# Reshaping an antibody Fv against a bacterial zinc-binding protein

The target is a zinc-binding protein from a candidate-phyla bacterium, possibly just one domain of it: MYQDKTLKCRDCGQDFTWTAGEQDFFAQKGFDKPPIRCHDCRKKKKSQHQTPQDKPTGELFEITCSSCGKKSEVDFKPRGQDEILCSNCFAAKHG

The starting binder is an antibody Fv, numbered sequentially along each chain: VH: QVQLVQSGAEVKKTGSSVKVSCKASGYEDPIESVHWVRQAPGQALEWMGHFWIETDIKKYNDKFKGRVTLTVDRSMSTAYMELSSLRSEDTAMYYCKTSDPDNDYWGQGTMVTVSS VL: DIVMTQSPDSLAVSLGERATINCKSSQSLLDDYDGEDALTWYQQKPGQPPKLLIYWASNRSSGVPDRFSGSGSGTDFTLTISSLQAEDVAVYYCQNTGENQYTFGQGTKVEIK

Predicted complex (target, then binder):
Amino acid sequence: MYQDKTLKCRDCGQDFTWTAGEQDFFAQKGFDKPPIRCHDCRKKKKSQHQTPQDKPTGELFEITCSSCGKKSEVDFKPRGQDEILCSNCFAAKHG
Amino acid sequence: QVQLVQSGAEVKKTGSSVKVSCKASGYEDPIESVHWVRQAPGQALEWMGHFWIETDIKKYNDKFKGRVTLTVDRSMSTAYMELSSLRSEDTAMYYCKTSDPDNDYWGQGTMVTVSS
Amino acid sequence: DIVMTQSPDSLAVSLGERATINCKSSQSLLDDYDGEDALTWYQQKPGQPPKLLIYWASNRSSGVPDRFSGSGSGTDFTLTISSLQAEDVAVYYCQNTGENQYTFGQGTKVEIK
Repeated sequence: MYQDKTLKCRDCGQDFTWTAGEQDFFAQKGFDKPPIRCHDCRKKKKSQHQTPQDKPTGELFEITCSSCGKKSEVDFKPRGQDEILCSNCFAAKHG
Repeated sequence: QVQLVQSGAEVKKTGSSVKVSCKASGYEDPIESVHWVRQAPGQALEWMGHFWIETDIKKYNDKFKGRVTLTVDRSMSTAYMELSSLRSEDTAMYYCKTSDPDNDYWGQGTMVTVSS
Repeated sequence: DIVMTQSPDSLAVSLGERATINCKSSQSLLDDYDGEDALTWYQQKPGQPPKLLIYWASNRSSGVPDRFSGSGSGTDFTLTISSLQAEDVAVYYCQNTGENQYTFGQGTKVEIK
């Protein structure tokens, strides 16, 4: 159906691949335009928006999994609007 | 370079249907998606629907309550928008649009006039 | 549905001066894939179909002069024409281009003072 496309990253100028699977994901989400950043620059942007956390003190924080909706615990303090996955859903998504 | 050529102006009676065609030419790959947008005289743009042809996903503006049907003939590189149960308020210029990553390509528009 | 509200409805600006158009959405347009806002700006000159100017809130389409820029995030967005030219007389529309009901703003007419 879709074929991989080569796009140009707006941050670094390098070519990157917009895979057929990603195109299908964009269509299902209903997005009108392709991604504008390669994976590396997207990761850099996410890092710049995160405040570094102090080292964990062993404290656990309750979260509601954005995928399955179940309550779980994490060892970092959530920053509000981020999507947070439980360990099972995270492993399934990132394999 | 992609060009979208739409069918000609139409005059219709209330209660009937109109089917506007949008033919793509001047491209290396098939059309992957098409949007339909209308504009009543002197009014704002109004989104009608979007057809992701490659995945057969369609989304419609709920305002139209199922009166819009989007189809495609891939062999003719032609998309169609059919609007049924026409009302005088449906008098408008109808546009098709397709996209590549950095650009949109619009048809010239099809004027549809609905009278009783 | 997401409501898109532009201000002003019309704007008269002298040649070479800055024109500023605001667009507010009733809900955040921030997308979590790139951390970008799904907000698109179009220009429509009389008798013509719309022309894409800006997508993902701040990214100029190919061939759009650099005097056009988009800014803002969340629910508040701005299109700026840094030095208005005669050919910029048009109606400008913002549009939600995210997941649901791709609503246009009502439009802002830009004229030469």

The site centres on a target helix spanning Glu22 to Lys29 and the loop after it, where Phe31, Asp32 and Lys33 sit side by side. The heavy chain meets the helix through CDR-H2 and pairs charges with the loop, Lys97 with target Asp32 and Asp104 with target Lys33. The light chain covers target Phe25, Phe26, Phe31 and Ile36 and reaches the basic residues beyond. Every structure and binding outcome here is computed, and none is measured.

## 1. Heavy-chain Asp104

The variant with serine in place of heavy-chain Asp104 is compared with the starting design, and its predicted binding is worse. This CDR-H3 aspartate lies near the like charge of target Asp32 but forms a salt bridge with target Lys33. The serine variant cannot be placed reliably, so I can only infer that the bridge outweighs the repulsion.

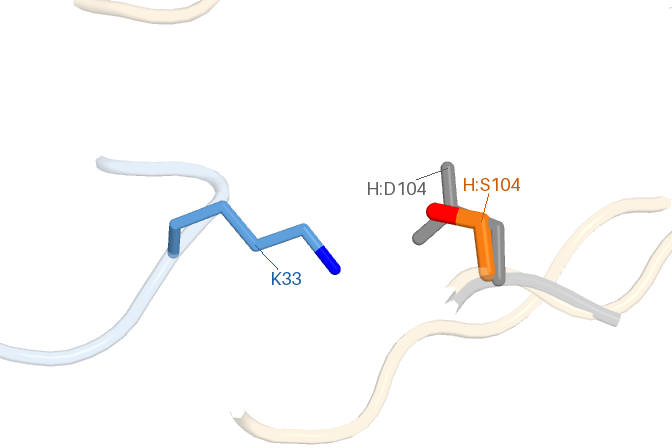
Serine in place of heavy-chain Asp104, laid onto the earlier pose beside target Lys33, with the old side chain gray, the new one orange and the target's residues blue. Dashes in these pictures mark polar contacts in a single prediction; the text counts only contacts that most of the models share.

## 2. Heavy-chain Trp52

Carrying phenylalanine in place of heavy-chain Trp52, the binder is predicted to hold the target far more strongly. In CDR-H2, tryptophan rests against target Ala27 and Gly30; phenylalanine keeps these and adds Phe31 and Asp32. The smaller ring probably seats better where the helix ends. Light-chain Asn59 also gains a hydrogen bond to target Arg10, while light-chain Tyr102 loses one to the Gly30 backbone. This becomes the running best.

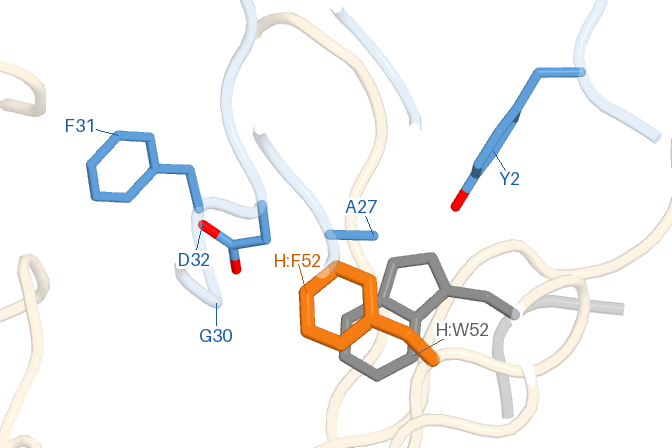
Phenylalanine in place of heavy-chain Trp52, with target Ala27, Gly30, Phe31 and Asp32.

## 3. Heavy-chain Phe52, light-chain Tyr33 and Gly98

If glycine replaces heavy-chain Phe52, arginine replaces light-chain Tyr33 and tryptophan replaces light-chain Gly98, predicted binding falls steeply. Phe52 covers the helix end, Tyr33 in CDR-L1 lies against target Phe25, and Gly98 in CDR-L3 grazes target Lys29 and Phe31. Removing two rings and adding bulk elsewhere leaves no dependable model of the complex, and the blame cannot be divided.

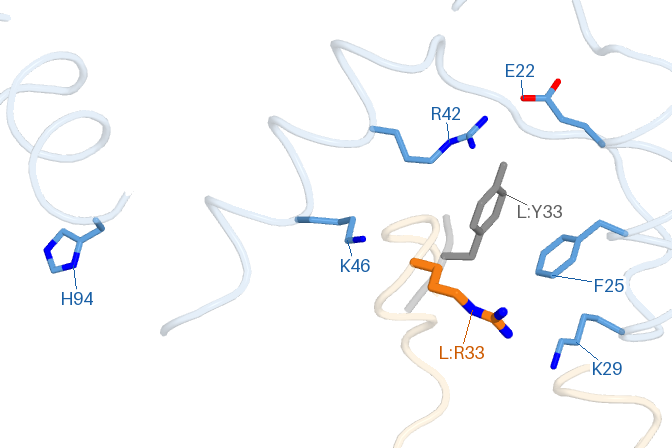
Arginine in place of light-chain Tyr33, with target residues including Glu22, Phe25, Arg42 and Lys46.

## 4. Heavy-chain Ser33

With arginine in place of heavy-chain Ser33, the computed verdict is a large loss. The CDR-H1 serine only brushes target Asp32, whereas arginine forms a salt bridge with it and a hydrogen bond to the Phe31 backbone. But the pose shifts: heavy-chain Phe52 leaves target Gly30 and Phe31, and heavy-chain His35 leaves Asp32. The long side chain seems to buy its bridge by spoiling the surrounding fit.

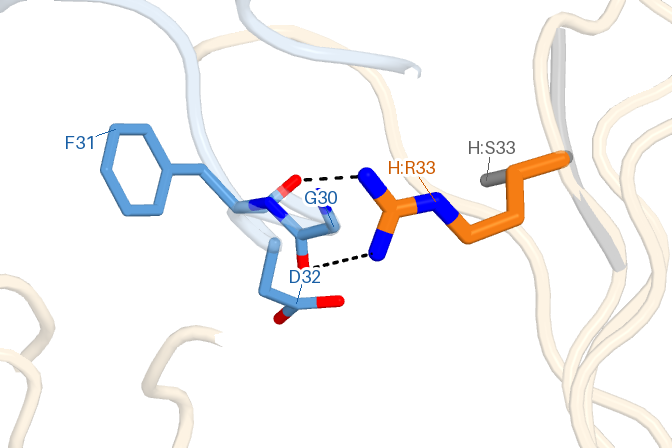
Arginine in place of heavy-chain Ser33, with target Gly30, Phe31 and Asp32 and the old binder laid onto the new pose.

## 5. Light-chain Asn59

The variant with isoleucine in place of light-chain Asn59 behaves as an improved binder in the prediction. Both residues, in CDR-L2, touch target Arg10 and Ile36, but isoleucine gives up the hydrogen bond to Arg10. Nonpolar contact with Ile36 and the arginine's aliphatic stem is plausibly worth more. The change is carried forward.

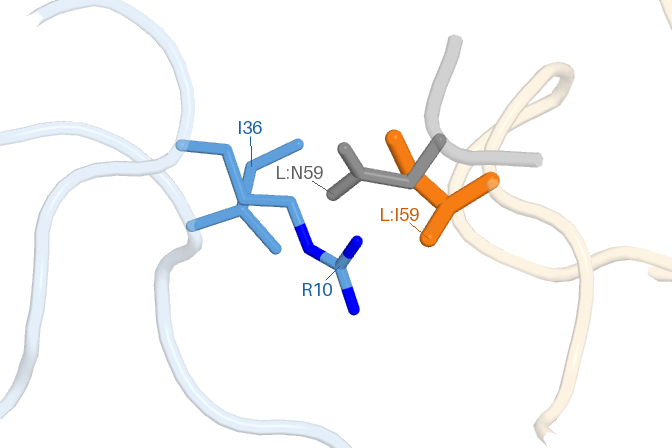
Isoleucine in place of light-chain Asn59, with target Arg10 and Ile36.

## 6. Light-chain Gly98

Glutamate in place of light-chain Gly98 is set against the running best, and its modelled binding is worse. Where glycine hardly reaches target Lys29 and Phe31, glutamate makes a salt bridge with Lys29, so the contacts do not explain the loss. Perhaps the loop needs glycine's backbone freedom.

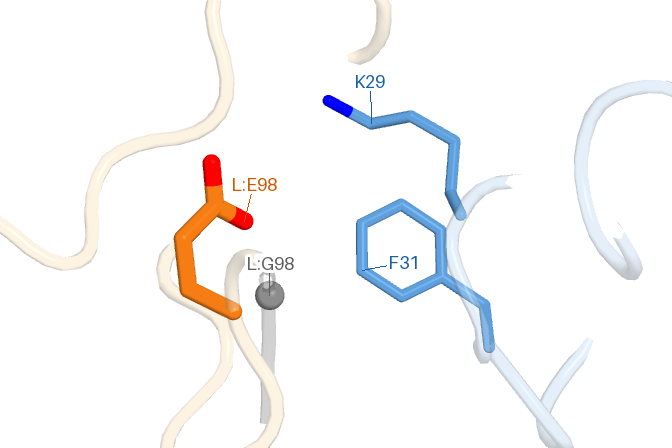
Glutamate in place of light-chain Gly98, with target Lys29 and Phe31.

## 7. Heavy-chain Phe52

With threonine in place of heavy-chain Phe52, the predicted interaction is far weaker. Threonine only skims target Tyr2 and Ala27, abandoning the ring's contacts with Gly30, Phe31 and Asp32. Taken with step 2, this suggests a preferred size, with tryptophan too bulky and threonine too short.

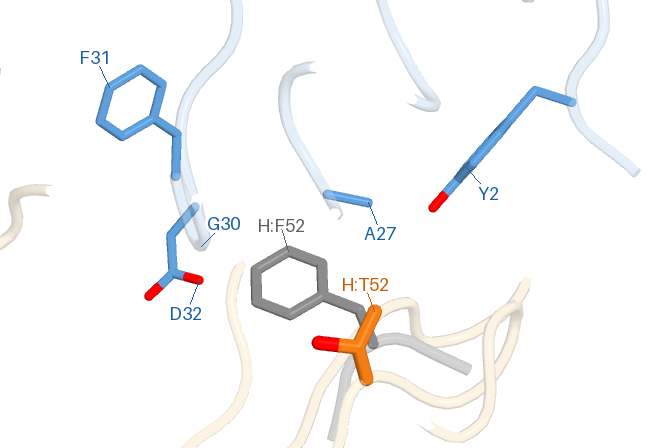
Threonine in place of heavy-chain Phe52, with target Tyr2, Ala27, Gly30, Phe31 and Asp32.

## 8. Heavy-chain Ile57

If proline goes in place of heavy-chain Ile57, binding is expected to suffer. The CDR-H2 isoleucine leans on target Ala27 and Gln28, while proline makes no lasting contact. Target Arg10 also loses its salt bridge with heavy-chain Asp102 and its hydrogen bond with light-chain Tyr55. Proline's short reach and rigid backbone may both contribute.

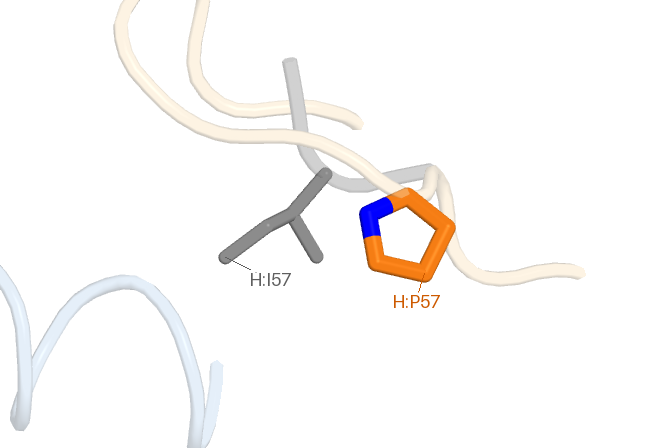
Proline in place of heavy-chain Ile57, with the old binder laid onto the new pose and no target residue near enough to draw.

## 9. Light-chain Gly98

For isoleucine in place of light-chain Gly98, the prediction is a loss. Isoleucine no longer reaches target Lys29 and merely grazes Phe31. Hydrogen bonds to the target backbone reshuffle: light-chain Tyr102 moves from Lys29 to Gly30, and light-chain Asn100 takes over Gln28 from heavy-chain Lys59. Since charged and nonpolar replacements both fare worse, I suspect the absence of a side chain is what suits this position.

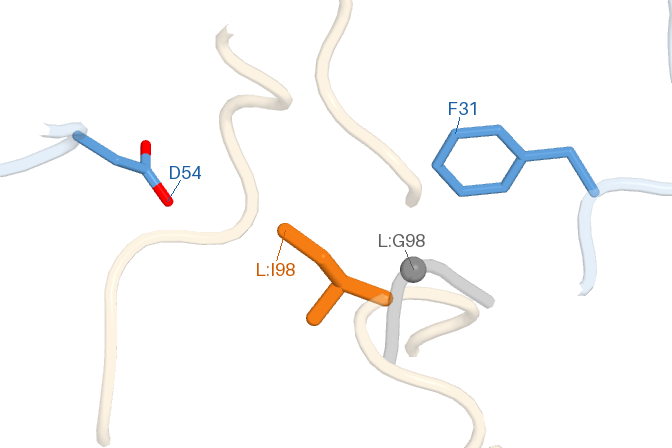
Isoleucine in place of light-chain Gly98, with target Phe31 and Asp54 and the old binder laid onto the new pose.

## 10. Light-chain Tyr102

The variant with arginine in place of light-chain Tyr102 is predicted to bind about as well as the running best. The CDR-L3 tyrosine hydrogen-bonds to the backbone of target Lys29; arginine bonds to the Gly30 backbone and rests against that residue. It looks like an even trade, and tyrosine stays.

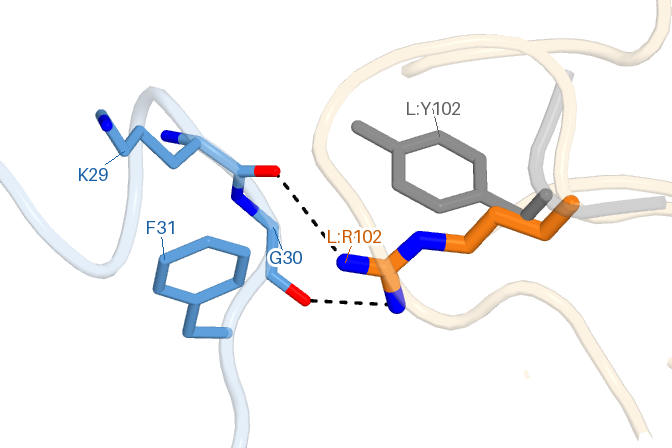
Arginine in place of light-chain Tyr102, with target Lys29, Gly30 and Phe31.

## 11. Heavy-chain Ser99, light-chain Tyr33 and Tyr55

Alanine in place of heavy-chain Ser99, phenylalanine in place of light-chain Tyr33 and isoleucine in place of light-chain Tyr55 are assessed together, and predicted binding is far worse. Each change removes a hydroxyl. Ser99 in CDR-H3 loses its hydrogen bonds to target Asp32 and Lys33, Tyr33 its bond to Glu22 and a backbone bond with Lys46, and framework Tyr55 its bond to Arg10. Their nonpolar contacts survive, which points to the polar ones collectively without singling any out.

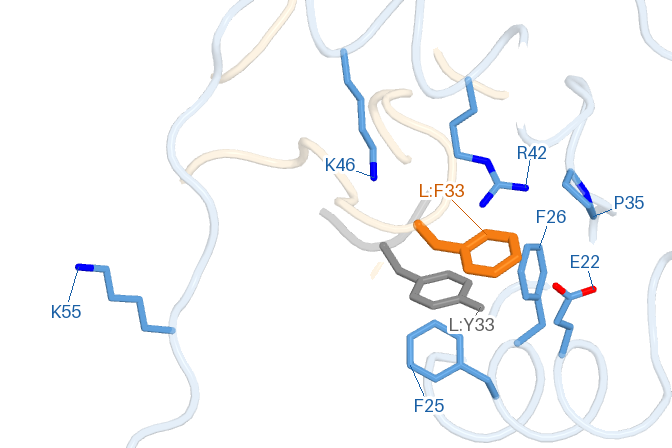
Phenylalanine in place of light-chain Tyr33, with target residues including Glu22, Phe25, Phe26 and Lys46.

## 12. Heavy-chain Asn103, light-chain Asp31 and Asp34

Carrying isoleucine in place of heavy-chain Asn103, glutamate in place of light-chain Asp31 and leucine in place of light-chain Asp34, the binder makes a stronger predicted interaction. Ile103 in CDR-H3 keeps the backbone hydrogen bond to target Lys33. In CDR-L1, Glu31 adds target Phe25 to its Phe31 contact, and Leu34 extends from Phe26 to Phe31 and Arg42, although light-chain Tyr33 lets go of Phe26. Better coverage of the aromatic patch is a reasonable explanation, but no change is isolated. All three enter the running best.

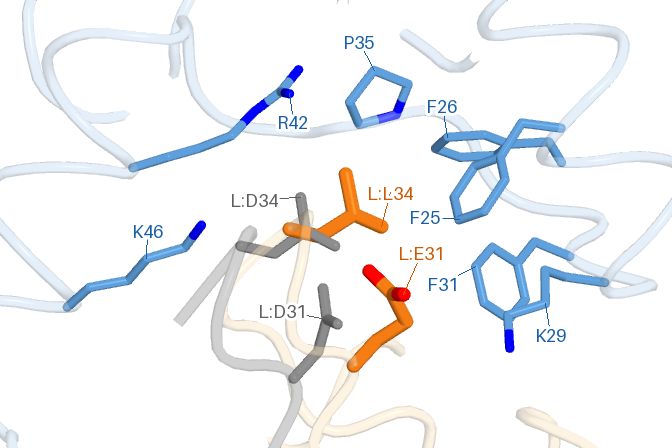
Glutamate and leucine in place of light-chain Asp31 and Asp34, with target residues including Phe25, Phe26, Phe31 and Arg42.

## 13. Light-chain Leu34

If valine is introduced in place of light-chain Leu34, predicted binding hardly changes. Valine keeps target Phe26 and Phe31 but falls short of Arg42, and light-chain Tyr33 regains Phe26. Either aliphatic residue appears adequate over these rings, and leucine is retained.

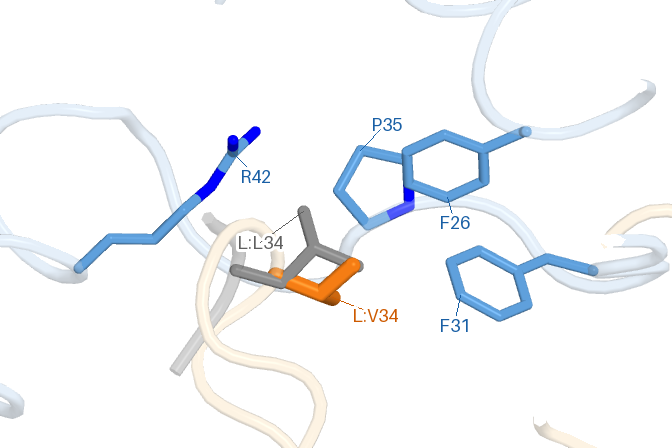
Valine in place of light-chain Leu34, with target Phe26, Phe31, Pro35 and Arg42.

## 14. Light-chain Gly35

With glutamine in place of light-chain Gly35, the computed verdict is neutral. This CDR-L1 position keeps its backbone hydrogen bond to target Lys45 and now lies along Arg42, Lys45 and Lys46. Light-chain Asp32 gains a salt bridge with Lys46, but backbone bonds with that lysine disappear, as does light-chain Glu36's bridge to Lys45. The exchanges seem to cancel, and glycine stays.

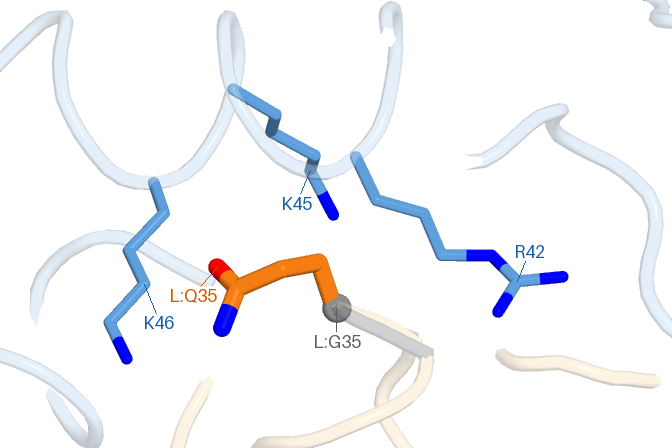
Glutamine in place of light-chain Gly35, with target Arg42, Lys45 and Lys46 and the old binder laid onto the new pose.

## 15. Heavy-chain Glu54

The variant with phenylalanine in place of heavy-chain Glu54 behaves in the model much like the running best. Both side chains, in CDR-H2, sit against target Met1 and Tyr2. Despite some rearrangement around target Asp32 and Lys33, the ring brings no net benefit, suggesting a tolerant edge of the site. Glutamate remains.

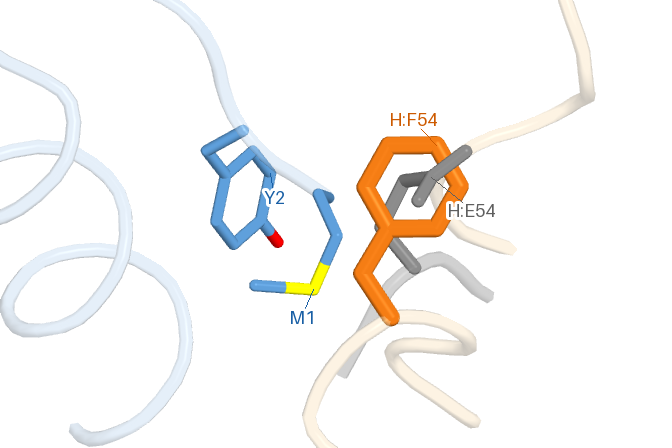
Phenylalanine in place of heavy-chain Glu54, with target Met1 and Tyr2.

## 16. Heavy-chain Asp104

Tryptophan in place of heavy-chain Asp104 is weighed against the running best, and its predicted binding is worse. The salt bridge to target Lys33 goes, and the indole finds no stable partner. Heavy-chain Ser99 and Ile103 also lose their hydrogen bonds to Lys33, and heavy-chain Phe52 leaves target Asp32. As with serine, the likely cost is the missing carboxylate.

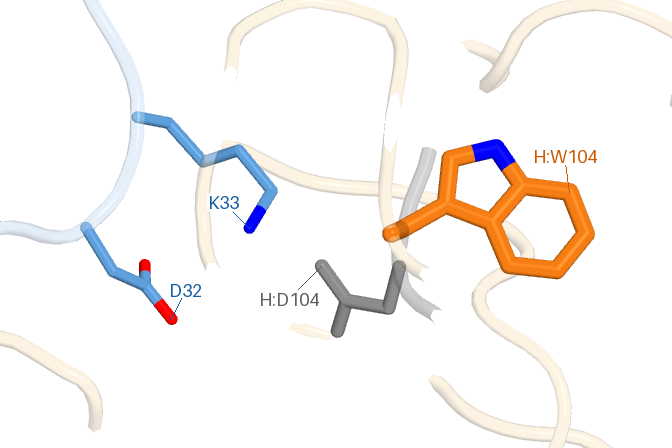
Tryptophan in place of heavy-chain Asp104, with target Asp32 and Lys33.

## The resulting design

The best design overall comes from step 12: VH: QVQLVQSGAEVKKTGSSVKVSCKASGYEDPIESVHWVRQAPGQALEWMGHFFIETDIKKYNDKFKGRVTLTVDRSMSTAYMELSSLRSEDTAMYYCKTSDPDIDYWGQGTMVTVSS VL: DIVMTQSPDSLAVSLGERATINCKSSQSLLEDYLGEDALTWYQQKPGQPPKLLIYWASIRSSGVPDRFSGSGSGTDFTLTISSLQAEDVAVYYCQNTGENQYTFGQGTKVEIK

It differs from the start by heavy-chain Phe52 and Ile103 and light-chain Glu31, Leu34 and Ile59. Its predicted binding is far better, and its interface is modelled with confidence.

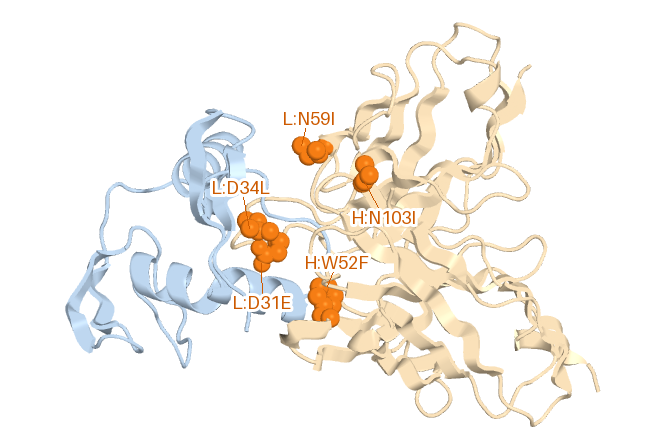
The whole final complex, target pale blue and binder pale orange, with side chains that differ from the start as orange spheres.

## What this target wants

The predictions favor a fitted nonpolar surface around a polar centre. Heavy-chain position 52 wants a phenylalanine-sized ring over target Ala27 and Gly30 to Asp32, with heavy-chain Ile57 alongside on the helix. On the light chain, isoleucine at 59 suits target Arg10 and Ile36, and leucine or valine at 34 covers Phe26 and Phe31.

At the centre, target Lys33 favors an acidic partner at heavy-chain 104, while heavy-chain Lys97 pairs with target Asp32. The hydroxyls of heavy-chain Ser99 and light-chain Tyr33 and Tyr55 look worth keeping, though their evidence is joint. Heavy-chain 54 and light-chain 35 and 102 tolerate the alternatives tried.

The predictions argue against arginine at heavy-chain 33, proline at heavy-chain 57 and added side chains at light-chain 98. Above all, they favor preserving the fit over adding a salt bridge for its own sake.